Antibody Fv variants against a Pedobacter SH3 domain-containing protein

The target's only tryptophan lies in a strand at one end of the site, close in sequence to several lysines and an arginine. The target is an SH3 domain-containing protein from Pedobacter, possibly just one domain of it, and the binder is an antibody Fv. Every structure and outcome here was computed, and none was measured.

Target sequence: MVNKKSSSVGKGGFANDLVEPLSVVRVKEINLHSGPGLSYPVIEKLKLNQKLKRLAKKGKWARVKVSSSGTLGYCKLEGIK

Starting binder: VH: QVQLVQSGAEVKKPGSSVKVSCKASGGTFNNYFISWVRQAPGQGLEWMGWINVTVGSKNYAQKFQGRVIITADESSNTAYMELNSLKSEDTAVYYCAKPGLLYDGSSIIYDVFVLAIWGQGTMVTVSS VL: DIVLTQTPLSLPVSLGDQASISCRSSQSLLDDFGDNLLHWYLQKPGQSPKLLIYKASNRASGVPDRFSGSGSGTDFTLKISRVEAEDLGVYFCSQPLHAPGLTFGAGTKLELK

Modelled complex:
Amino acid sequence: MVNKKSSSVGKGGFANDLVEPLSVVRVKEINLHSGPGLSYPVIEKLKLNQKLKRLAKKGKWARVKVSSSGTLGYCKLEGIK
Amino acid sequence: QVQLVQSGAEVKKPGSSVKVSCKASGGTFNNYFISWVRQAPGQGLEWMGWINVTVGSKNYAQKFQGRVIITADESSNTAYMELNSLKSEDTAVYYCAKPGLLYDGSSIIYDVFVLAIWGQGTMVTVSS
Amino acid sequence: DIVLTQTPLSLPVSLGDQASISCRSSQSLLDDFGDNLLHWYLQKPGQSPKLLIYKASNRASGVPDRFSGSGSGTDFTLKISRVEAEDLGVYFCSQPLHAPGLTFGAGTKLELK
Repeated sequence: MVNKKSSSVGKGGFANDLVEPLSVVRVKEINLHSGPGLSYPVIEKLKLNQKLKRLAKKGKWARVKVSSSGTLGYCKLEGIK
Repeated sequence: QVQLVQSGAEVKKPGSSVKVSCKASGGTFNNYFISWVRQAPGQGLEWMGWINVTVGSKNYAQKFQGRVIITADESSNTAYMELNSLKSEDTAVYYCAKPGLLYDGSSIIYDVFVLAIWGQGTMVTVSS
Repeated sequence: DIVLTQTPLSLPVSLGDQASISCRSSQSLLDDFGDNLLHWYLQKPGQSPKLLIYKASNRASGVPDRFSGSGSGTDFTLKISRVEAEDLGVYFCSQPLHAPGLTFGAGTKLELK
């Protein structure tokens, strides 16, 4: 059984990405914002099952990197799993 | 090491249109956002709009809504800005700009509204 | 709409002086993750703008440490500890908070006395 939940505390970059599970969009469509709030411009619309790297969360917002484009953005946490 | 190379200067009559190109070359792209910003002589910077080249989504500043068309050709990594119904007050240098890679002390990030890379500018002169 | 107000509009200096440039926002630029979404650009004479500081206080690659950014919320400052000739030009602050996109301050021209 490959240990997929092993984590290591490390500096940024590869080590952090290795231990973070991929998130996906769990609803038909969500907005990706340039900042963590509805007042920030929508920079992309993300579709069901689109793959994201979850970088951080605070309150109802997640900071994510879109796996296909590398775009940093923010979406509601409830829209991803 | 990504570079943005814009098309050459243009002289236009009032009422005509101009289309400025912006070709991205070199380096590795993680994102294909292009913003357009203009600067009238002796004036400040004025954002016009952006396009996400990969998905074709776009947004325009209200001032230019109805006159500006921003498009892109992903296969050639080229964005275009077309401004219609030109007036003398549209005389300006037009820049394309894009985000670049940033280091936040722990990881590399790509923030679309931090304009790290700018084209050389394209002078558009509108005169009768 | 968010308004960015830069002061002064013109800042005459001698080489070696400390310089301080202000950008004031009509609305807070502090986001829920603790980042201030305020960026600084330098446009040297005859050149395109160049990124100097992002998120209020982070120097872009290649920017000398004599440049520092500070502030939070609505009040932001760019400081140059010892002005050099290559620092002359127009400094713009910018923010991405207001739809539909970016806004810029009017600029502060750093010029020799």

Numbering is sequential along each chain and follows no antibody scheme. In the starting model, light-chain Phe33 sat among target Pro36, Trp61, Tyr74 and their neighbours, while light-chain Asp35 formed a salt bridge with target Arg63. Heavy-chain Trp50, Val112 and Phe113 gathered around target Ile43, and heavy-chain Tyr110 paired its backbone with that of target Leu72. Each variant was built on the current lead and compared with it.

1. With light-chain D32R and H98R, interaction with the target was predicted to be strongly favoured. In CDR-L1, Asp32 had simply rested against target Pro36, whereas arginine also hydrogen-bonded to its backbone and reached target Lys58 and Trp61. In CDR-L3, His98 had grazed target Pro41, and its replacement hydrogen-bonded to target Ser39. Heavy-chain Ile109 also gained contact with target Lys65. Longer hydrogen-bond donors plausibly helped, though neither mutation can be credited alone. This became the current lead.

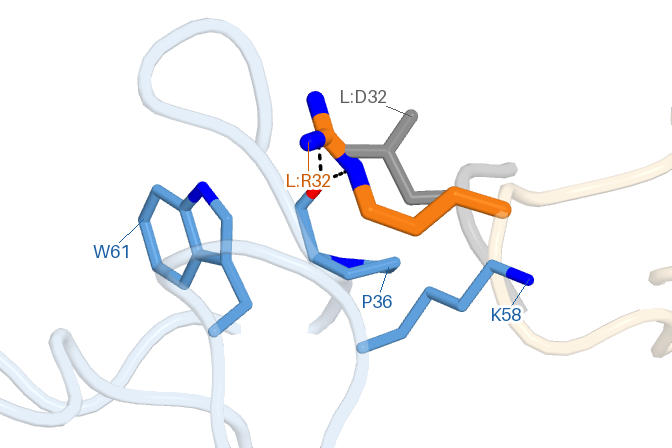
Light-chain D32R beside target Pro36, Lys58 and Trp61, with the old side chain gray, the new one orange and target residues blue. Only one of the repeated predictions is pictured each time, with dashes for its possible hydrogen bonds; the text counts only contacts that most of the models share.

2. In the light-chain F33Y and L97F variant, the predicted hold on the target was much weaker. Phe33 had been enclosed by target Pro36, Ala56, Lys57, Lys58, Trp61, Ala62, Arg63 and Tyr74, and Leu97 had leaned on target Tyr40. The variant could not be placed reliably, so an ill-fitting hydroxyl at 33 or excess bulk at 97 remained guesses.

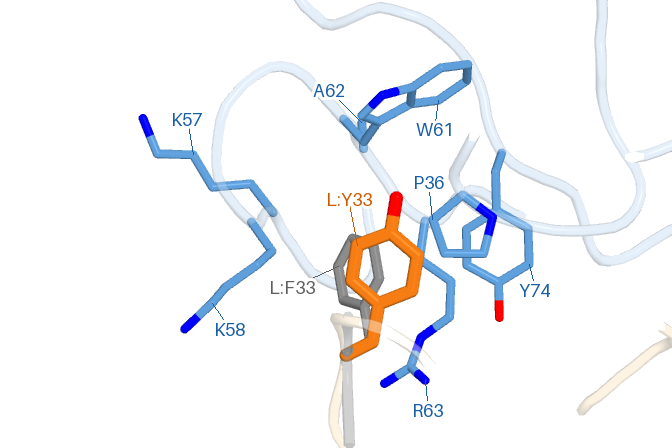
Light-chain F33Y, laid onto the earlier design's pose, with target Pro36, Trp61, Arg63 and Tyr74.

3. Engagement of the target by the light-chain L97M variant intensified in the prediction. Methionine kept leucine's contact with target Tyr40, while nearby light-chain Ala99 gained a backbone hydrogen bond with target Ser39 and contact with Pro41. Light-chain Arg32 let go of target Lys58. The flexible, unbranched side chain probably allowed CDR-L3 to settle closer, and the mutation was carried forward.

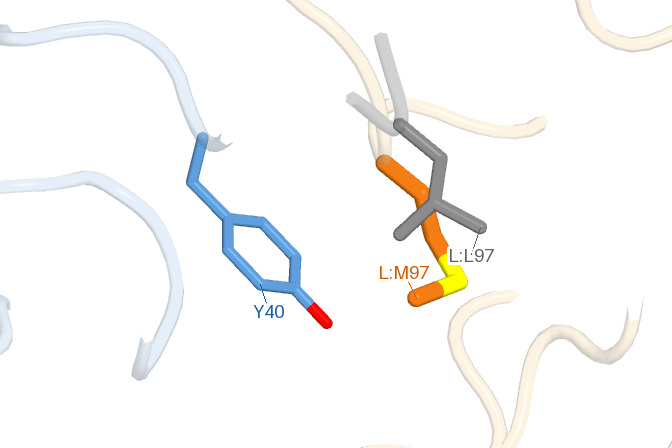
Light-chain L97M beside target Tyr40.

4. Under heavy-chain N30Y and Y110S with light-chain F33W, the modelled interaction was strongly disfavoured. Asn30 in CDR-H1 had made no lasting contact, but Tyr110 in CDR-H3 had formed backbone hydrogen bonds with target Gly70 and Leu72, and Phe33 had filled the pocket by target Trp61. No trustworthy arrangement emerged to show which mutation was responsible.

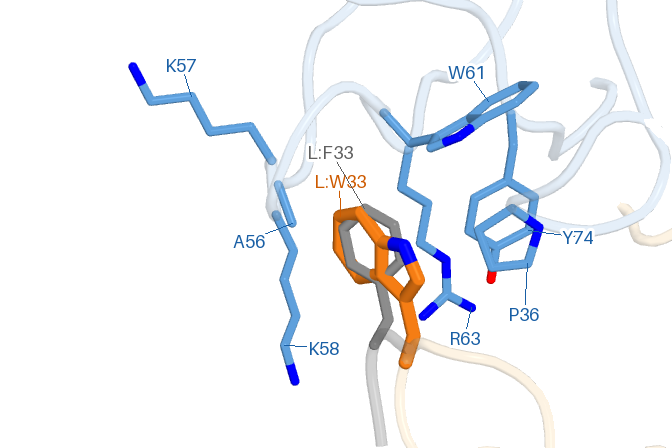
Light-chain F33W with target residues including Pro36, Trp61, Arg63 and Tyr74.

5. In the heavy-chain S107E variant, the computed hold on the target was essentially unchanged. This CDR-H3 serine had touched target Leu55 and hydrogen-bonded to Lys65. Glutamate kept the Leu55 contact and formed salt bridges with target Lys53 and Lys65, while heavy-chain Asp111 lost touch with target Leu72. Ion pairs with flexible lysines may barely repay the cost of shedding water. Serine stayed.

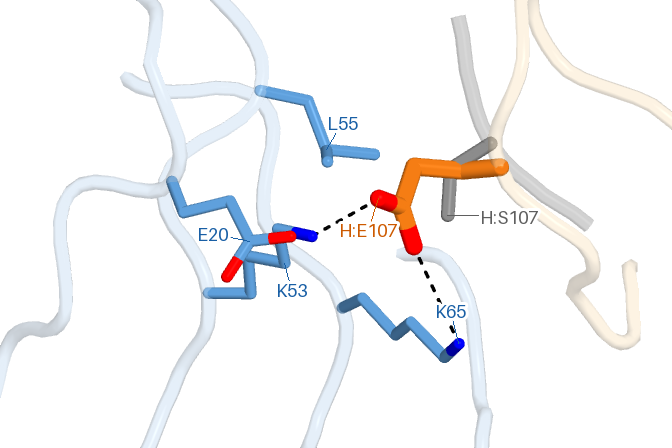
Heavy-chain S107E with target Glu20, Lys53, Leu55 and Lys65.

6. Predicted engagement by the light-chain F33W variant waned sharply. Tryptophan retained phenylalanine's partners except target Ala62, but the damage spread along the light chain: Arg32 lost target Trp61, Met97 lost Tyr40, and Ala99 lost its backbone bond to Ser39. Light-chain Lys55 also came near the like-charged target Arg63. The larger ring seemed to fit only at its neighbours' expense.

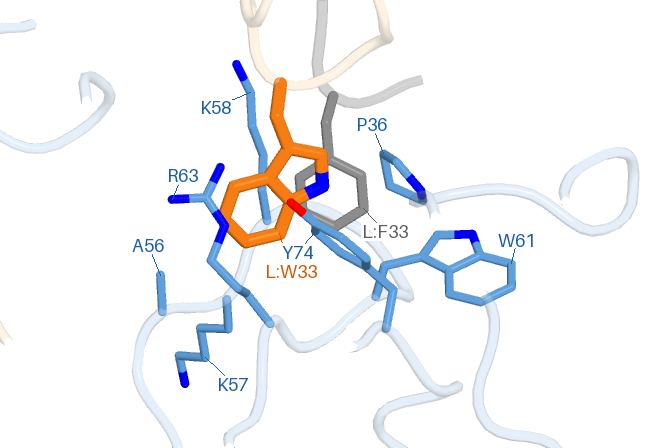
Light-chain F33W amid target Pro36, Ala56, Lys57, Lys58, Trp61, Arg63 and Tyr74.

7. With heavy-chain N31D and light-chain P100S, interaction was predicted to be heavily disfavoured. Asn31 in CDR-H1 had hydrogen-bonded to target Thr71 and the backbone of Ser69, while Pro100 in CDR-L3 had only brushed target Pro41. Aspartate lacks the amide's donor group and serine could loosen the loop, but with no dependable model of the complex, neither explanation could be checked.

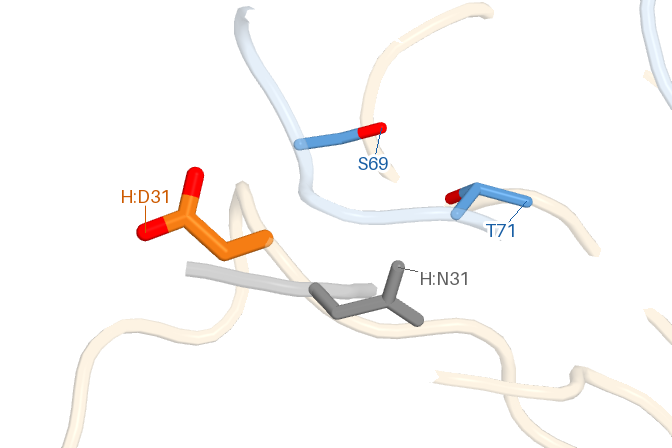
Heavy-chain N31D, laid onto the earlier design's pose, with target Ser69 and Thr71.

8. In the heavy-chain I108L variant, the modelled hold on the target stayed about the same. Both residues hydrogen-bonded to target Lys65 through their own backbone, which presumably made the side chain's branching unimportant. The current lead was kept.

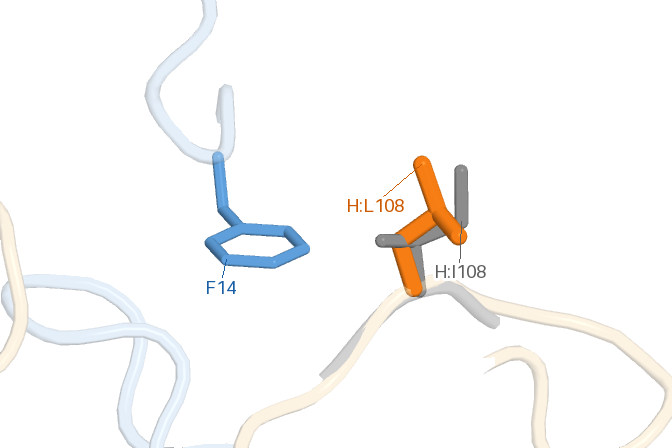
Heavy-chain I108L, with the old binder laid onto the new pose and target Phe14 drawn.

9. Engagement by the heavy-chain S57G, L101Y and Y110W variant fell steeply in the prediction. Position 57 in CDR-H2 lost a faint contact with target Ile43, and position 101 had no stable partner before or after. Trp110 lay against target Thr71 without tyrosine's backbone bonds to Gly70 and Leu72. The binder shifted, and heavy-chain residues 107 to 109 all lost target Lys65, although heavy-chain Asn52 gained a bond to the backbone of target Ile43. Disturbed CDR-H3 pairing was a plausible cause, but no single mutation was isolated.

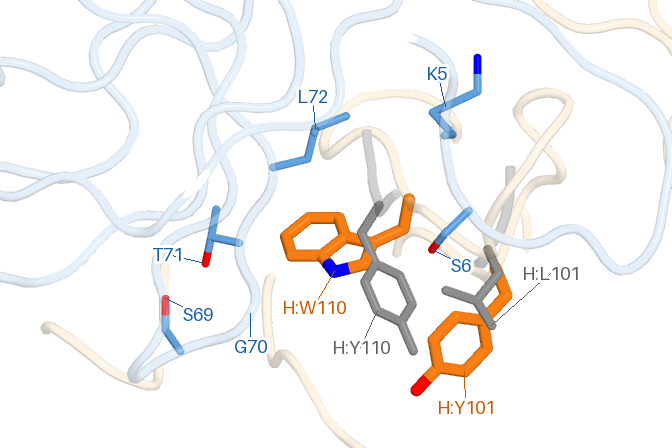
Heavy-chain Y110W and L101Y with target Lys5, Ser6, Ser69, Gly70, Thr71 and Leu72.

10. Under heavy-chain N52D and S107G, the computed interaction was strongly disfavoured. Asn52 in CDR-H2 had skimmed target Ile43 and Glu44, whereas aspartate hydrogen-bonded to target Leu38 and Ser39. Gly107 gave up serine's contacts with target Leu55 and Lys65 and merely grazed Lys28. The binder had docked differently, so the new bonds were no addition to the old interface.

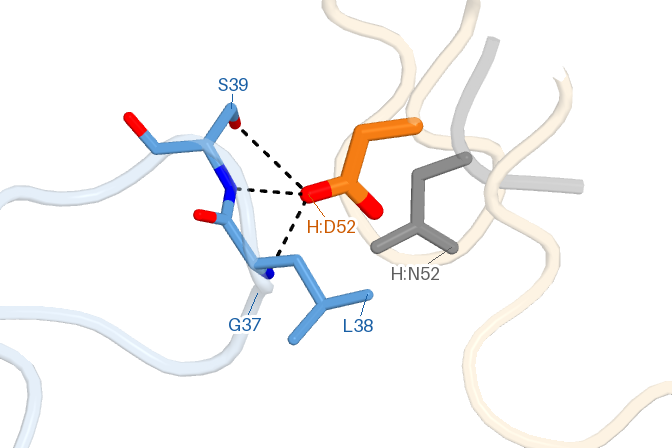
Heavy-chain N52D, with the old binder laid onto the new pose, near target Gly37, Leu38 and Ser39.

11. In the heavy-chain Y110S variant, the predicted hold on the target was weaker. Serine preserved the backbone bonds to target Gly70 and Leu72 but lost tyrosine's packing against Gly70. Heavy-chain Asn30 picked up target Ser69, and light-chain Lys55 approached target Arg63. The ring therefore seemed to add something to the backbone pairing, perhaps by covering the flat surface that a glycine presents.

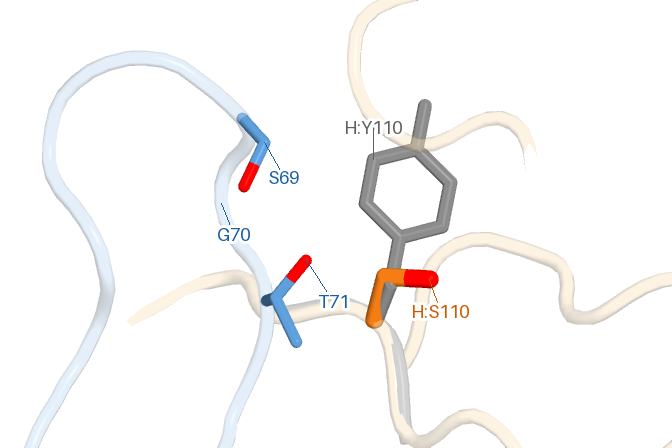
Heavy-chain Y110S beside target Ser69, Gly70 and Thr71.

12. Modelled engagement by the variant combining heavy-chain I109V with light-chain S61G and P96R waned greatly. Ile109 had lain against target Lys65 and Leu72, Ser61 in CDR-L2 had no regular partner, and Pro96 had lightly touched target Ser34, Tyr40 and Pro41. Valine offers less nonpolar surface and arginine needs much more room than proline, but the placement was too uncertain to assign a cause.

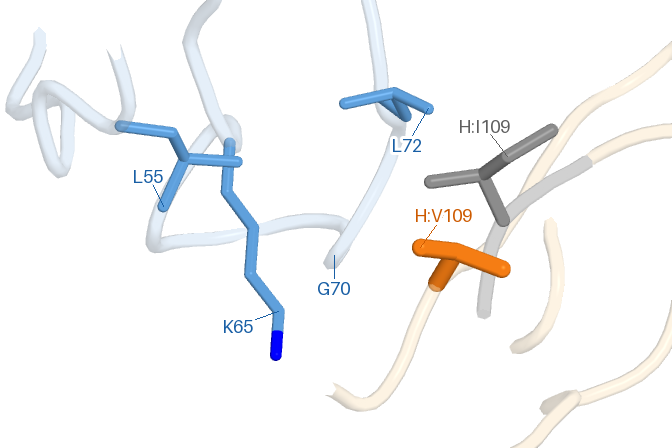
Heavy-chain I109V with target Leu55, Lys65, Gly70 and Leu72.

13. With heavy-chain F33Y, S57A and Y110R, interaction was predicted to be far less favourable. Heavy-chain Phe33, in CDR-H1, had pressed against target Ile43, Ser57 had brushed it, and Tyr110 had paired with target Gly70 and Leu72. Arginine brought positive charge toward an already basic region, but no credible complex was obtained to test that explanation.

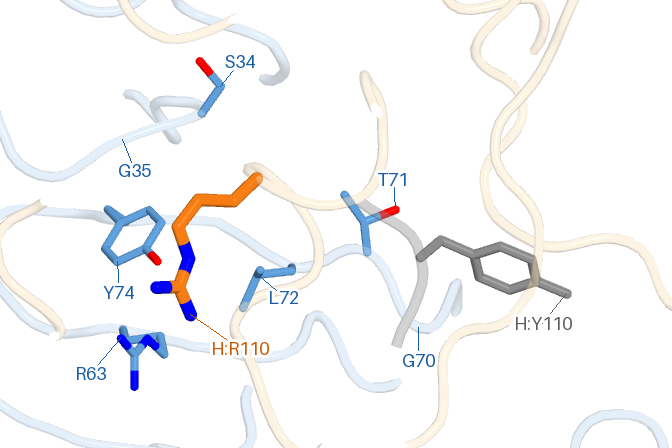
Heavy-chain Y110R, laid onto the earlier design's pose, with target residues including Arg63, Gly70, Thr71 and Leu72.

14. In the variant carrying heavy-chain I108A with light-chain R32D and L37F, the predicted hold on the target was stronger. Ala108 kept the backbone bond to target Lys65. The restored Asp32 gave up arginine's contacts with target Pro36 and Trp61 and only skimmed Lys58, so arginine was dispensable in this setting. Phe37 in CDR-L1 extended leucine's contact with target Tyr40 to Gly35 and Tyr74. Heavy-chain Asp104 gained contact with target Leu55 and a salt bridge with Arg63, while heavy-chain Ser107 lost its bond to Lys65. Broader aromatic packing and the new ion pair may both have helped, though the mutations were not separated. All three entered the current lead.

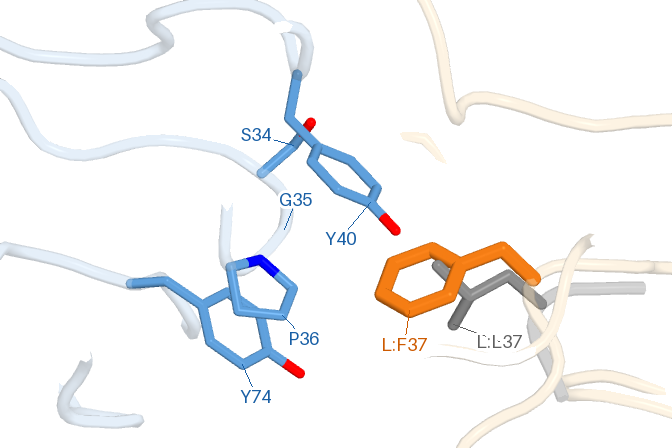
Light-chain L37F with target Ser34, Gly35, Pro36, Tyr40 and Tyr74.

15. Engagement by the heavy-chain F113W variant waned in the prediction. Phenylalanine in CDR-H3 had nestled against target Ser34, Pro41 and Ile43, whereas tryptophan made only glancing contact with Ser34 and Ile43. The indole was probably too large to seat in the same place.

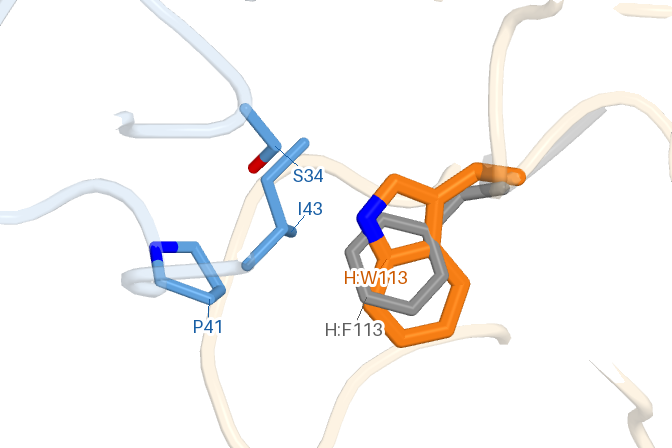
Heavy-chain F113W with target Ser34, Pro41 and Ile43.

16. Under heavy-chain Y32N and S107E, the modelled interaction was largely unaffected. Position 32 in CDR-H1 had no persistent target contact with either residue. Ser107 had by now only grazed target Leu55, and glutamate lay against it while again bridging to target Lys53 and Lys65. As before, heavy-chain Asp111 lost target Leu72. Neither mutation was retained.

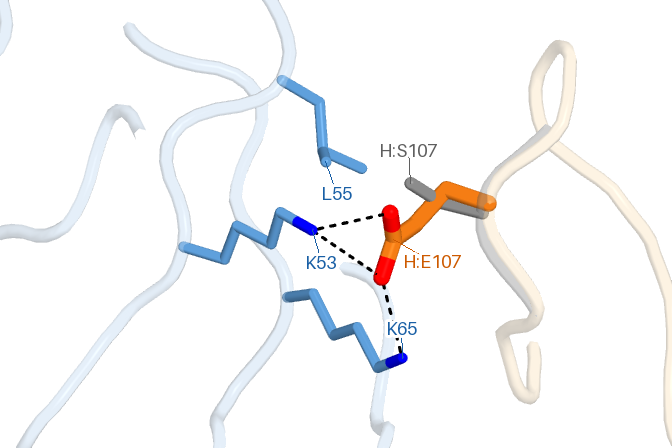
Heavy-chain S107E with target Lys53, Leu55 and Lys65.

17. In the heavy-chain S107E and light-chain L102I variant, the computed hold on the target was about the same. Neither residue at 102 in CDR-L3 engaged the target, and Glu107 formed the same salt bridges. This time no loss at heavy-chain Asp111 appeared, so that loss alone was unlikely to explain why the ion pairs brought no advantage. The current lead stood.

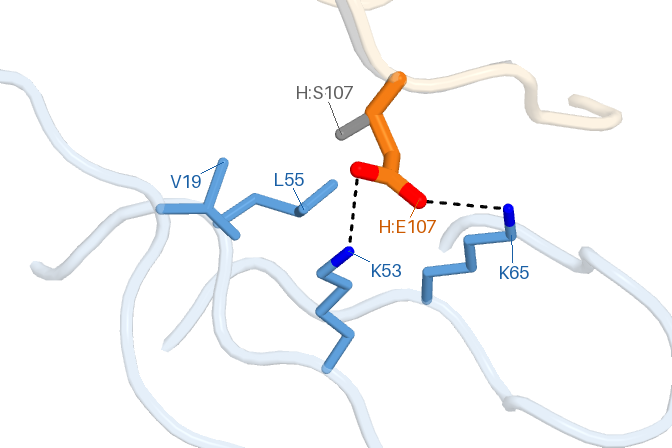
Heavy-chain S107E with target Val19, Lys53, Leu55 and Lys65.

18. Predicted engagement by the heavy-chain N31M, F33D and F113N variant dropped sharply. Met31 lost asparagine's bonds to target Ser69 and Thr71, Asp33 lost the ring's contact with target Ile43, and Asn113 traded nonpolar packing for a bond to the backbone of target Ser34. The binder slid, bringing heavy-chain Trp50 onto target Pro41 and Asn52 onto Ile43, but pulling heavy-chain Asp104 from target Leu55 and Arg63, and Tyr110's packing from Gly70. Polar groups probably suited the Ile43 patch poorly, although the loss at position 31 could also have mattered.

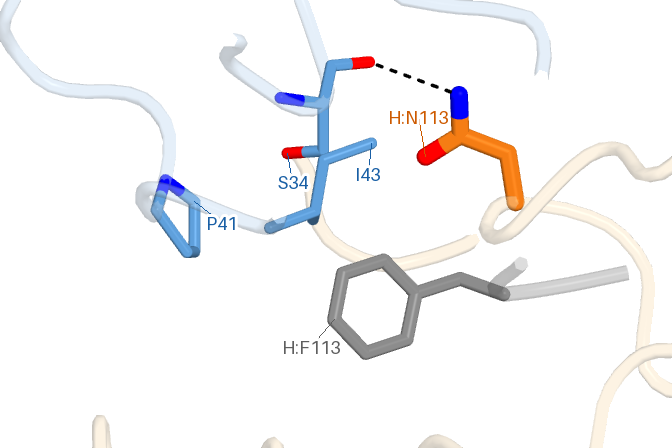
Heavy-chain F113N with target Ser34, Pro41 and Ile43.

The best design overall was variant 14, which differed from the start by heavy-chain I108A and light-chain L37F, L97M and H98R. Its interface was modelled with confidence, and its predicted binding was far better than that of the starting design.

Final binder: VH: QVQLVQSGAEVKKPGSSVKVSCKASGGTFNNYFISWVRQAPGQGLEWMGWINVTVGSKNYAQKFQGRVIITADESSNTAYMELNSLKSEDTAVYYCAKPGLLYDGSSAIYDVFVLAIWGQGTMVTVSS VL: DIVLTQTPLSLPVSLGDQASISCRSSQSLLDDFGDNFLHWYLQKPGQSPKLLIYKASNRASGVPDRFSGSGSGTDFTLKISRVEAEDLGVYFCSQPMRAPGLTFGAGTKLELK

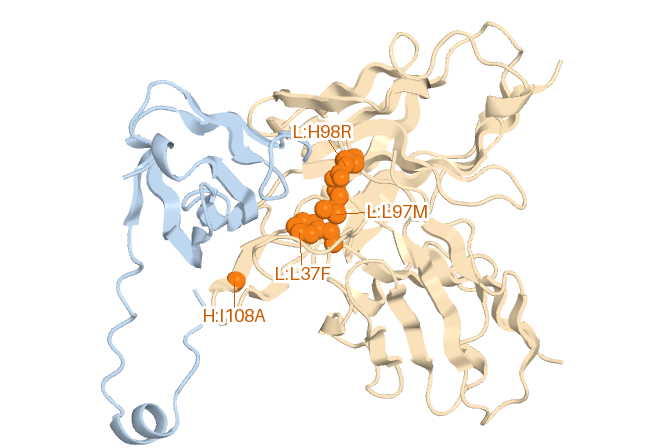
The whole final complex, with the target pale blue, the binder pale orange and side chains that differ from the start as orange spheres.

The predictions favour closely fitted aromatic rings: phenylalanine at light-chain 33 in the pocket by target Trp61, phenylalanine at heavy-chain 113 against target Pro41 and Ile43, and tyrosine at heavy-chain 110, where CDR-H3 pairs with the backbone of target Gly70 and Leu72. Along the target's Ser39 to Pro41 loop they favour methionine at light-chain 97. With less certainty, since these were never changed alone, they also favour phenylalanine at light-chain 37 and heavy-chain 33, arginine at light-chain 98, isoleucine at heavy-chain 109 and asparagine at heavy-chain 31. Aspartates at heavy-chain 104 and light-chain 35 complement target Arg63 in the final model, while heavy-chain 108 works through its backbone and appears tolerant.

The predictions argue against tryptophan at light-chain 33 or heavy-chain 113, against serine at heavy-chain 110 and, more tentatively, against polar replacements for the rings around target Ile43. Extra salt bridges from heavy-chain 107 to the target's lysines offered no predicted gain.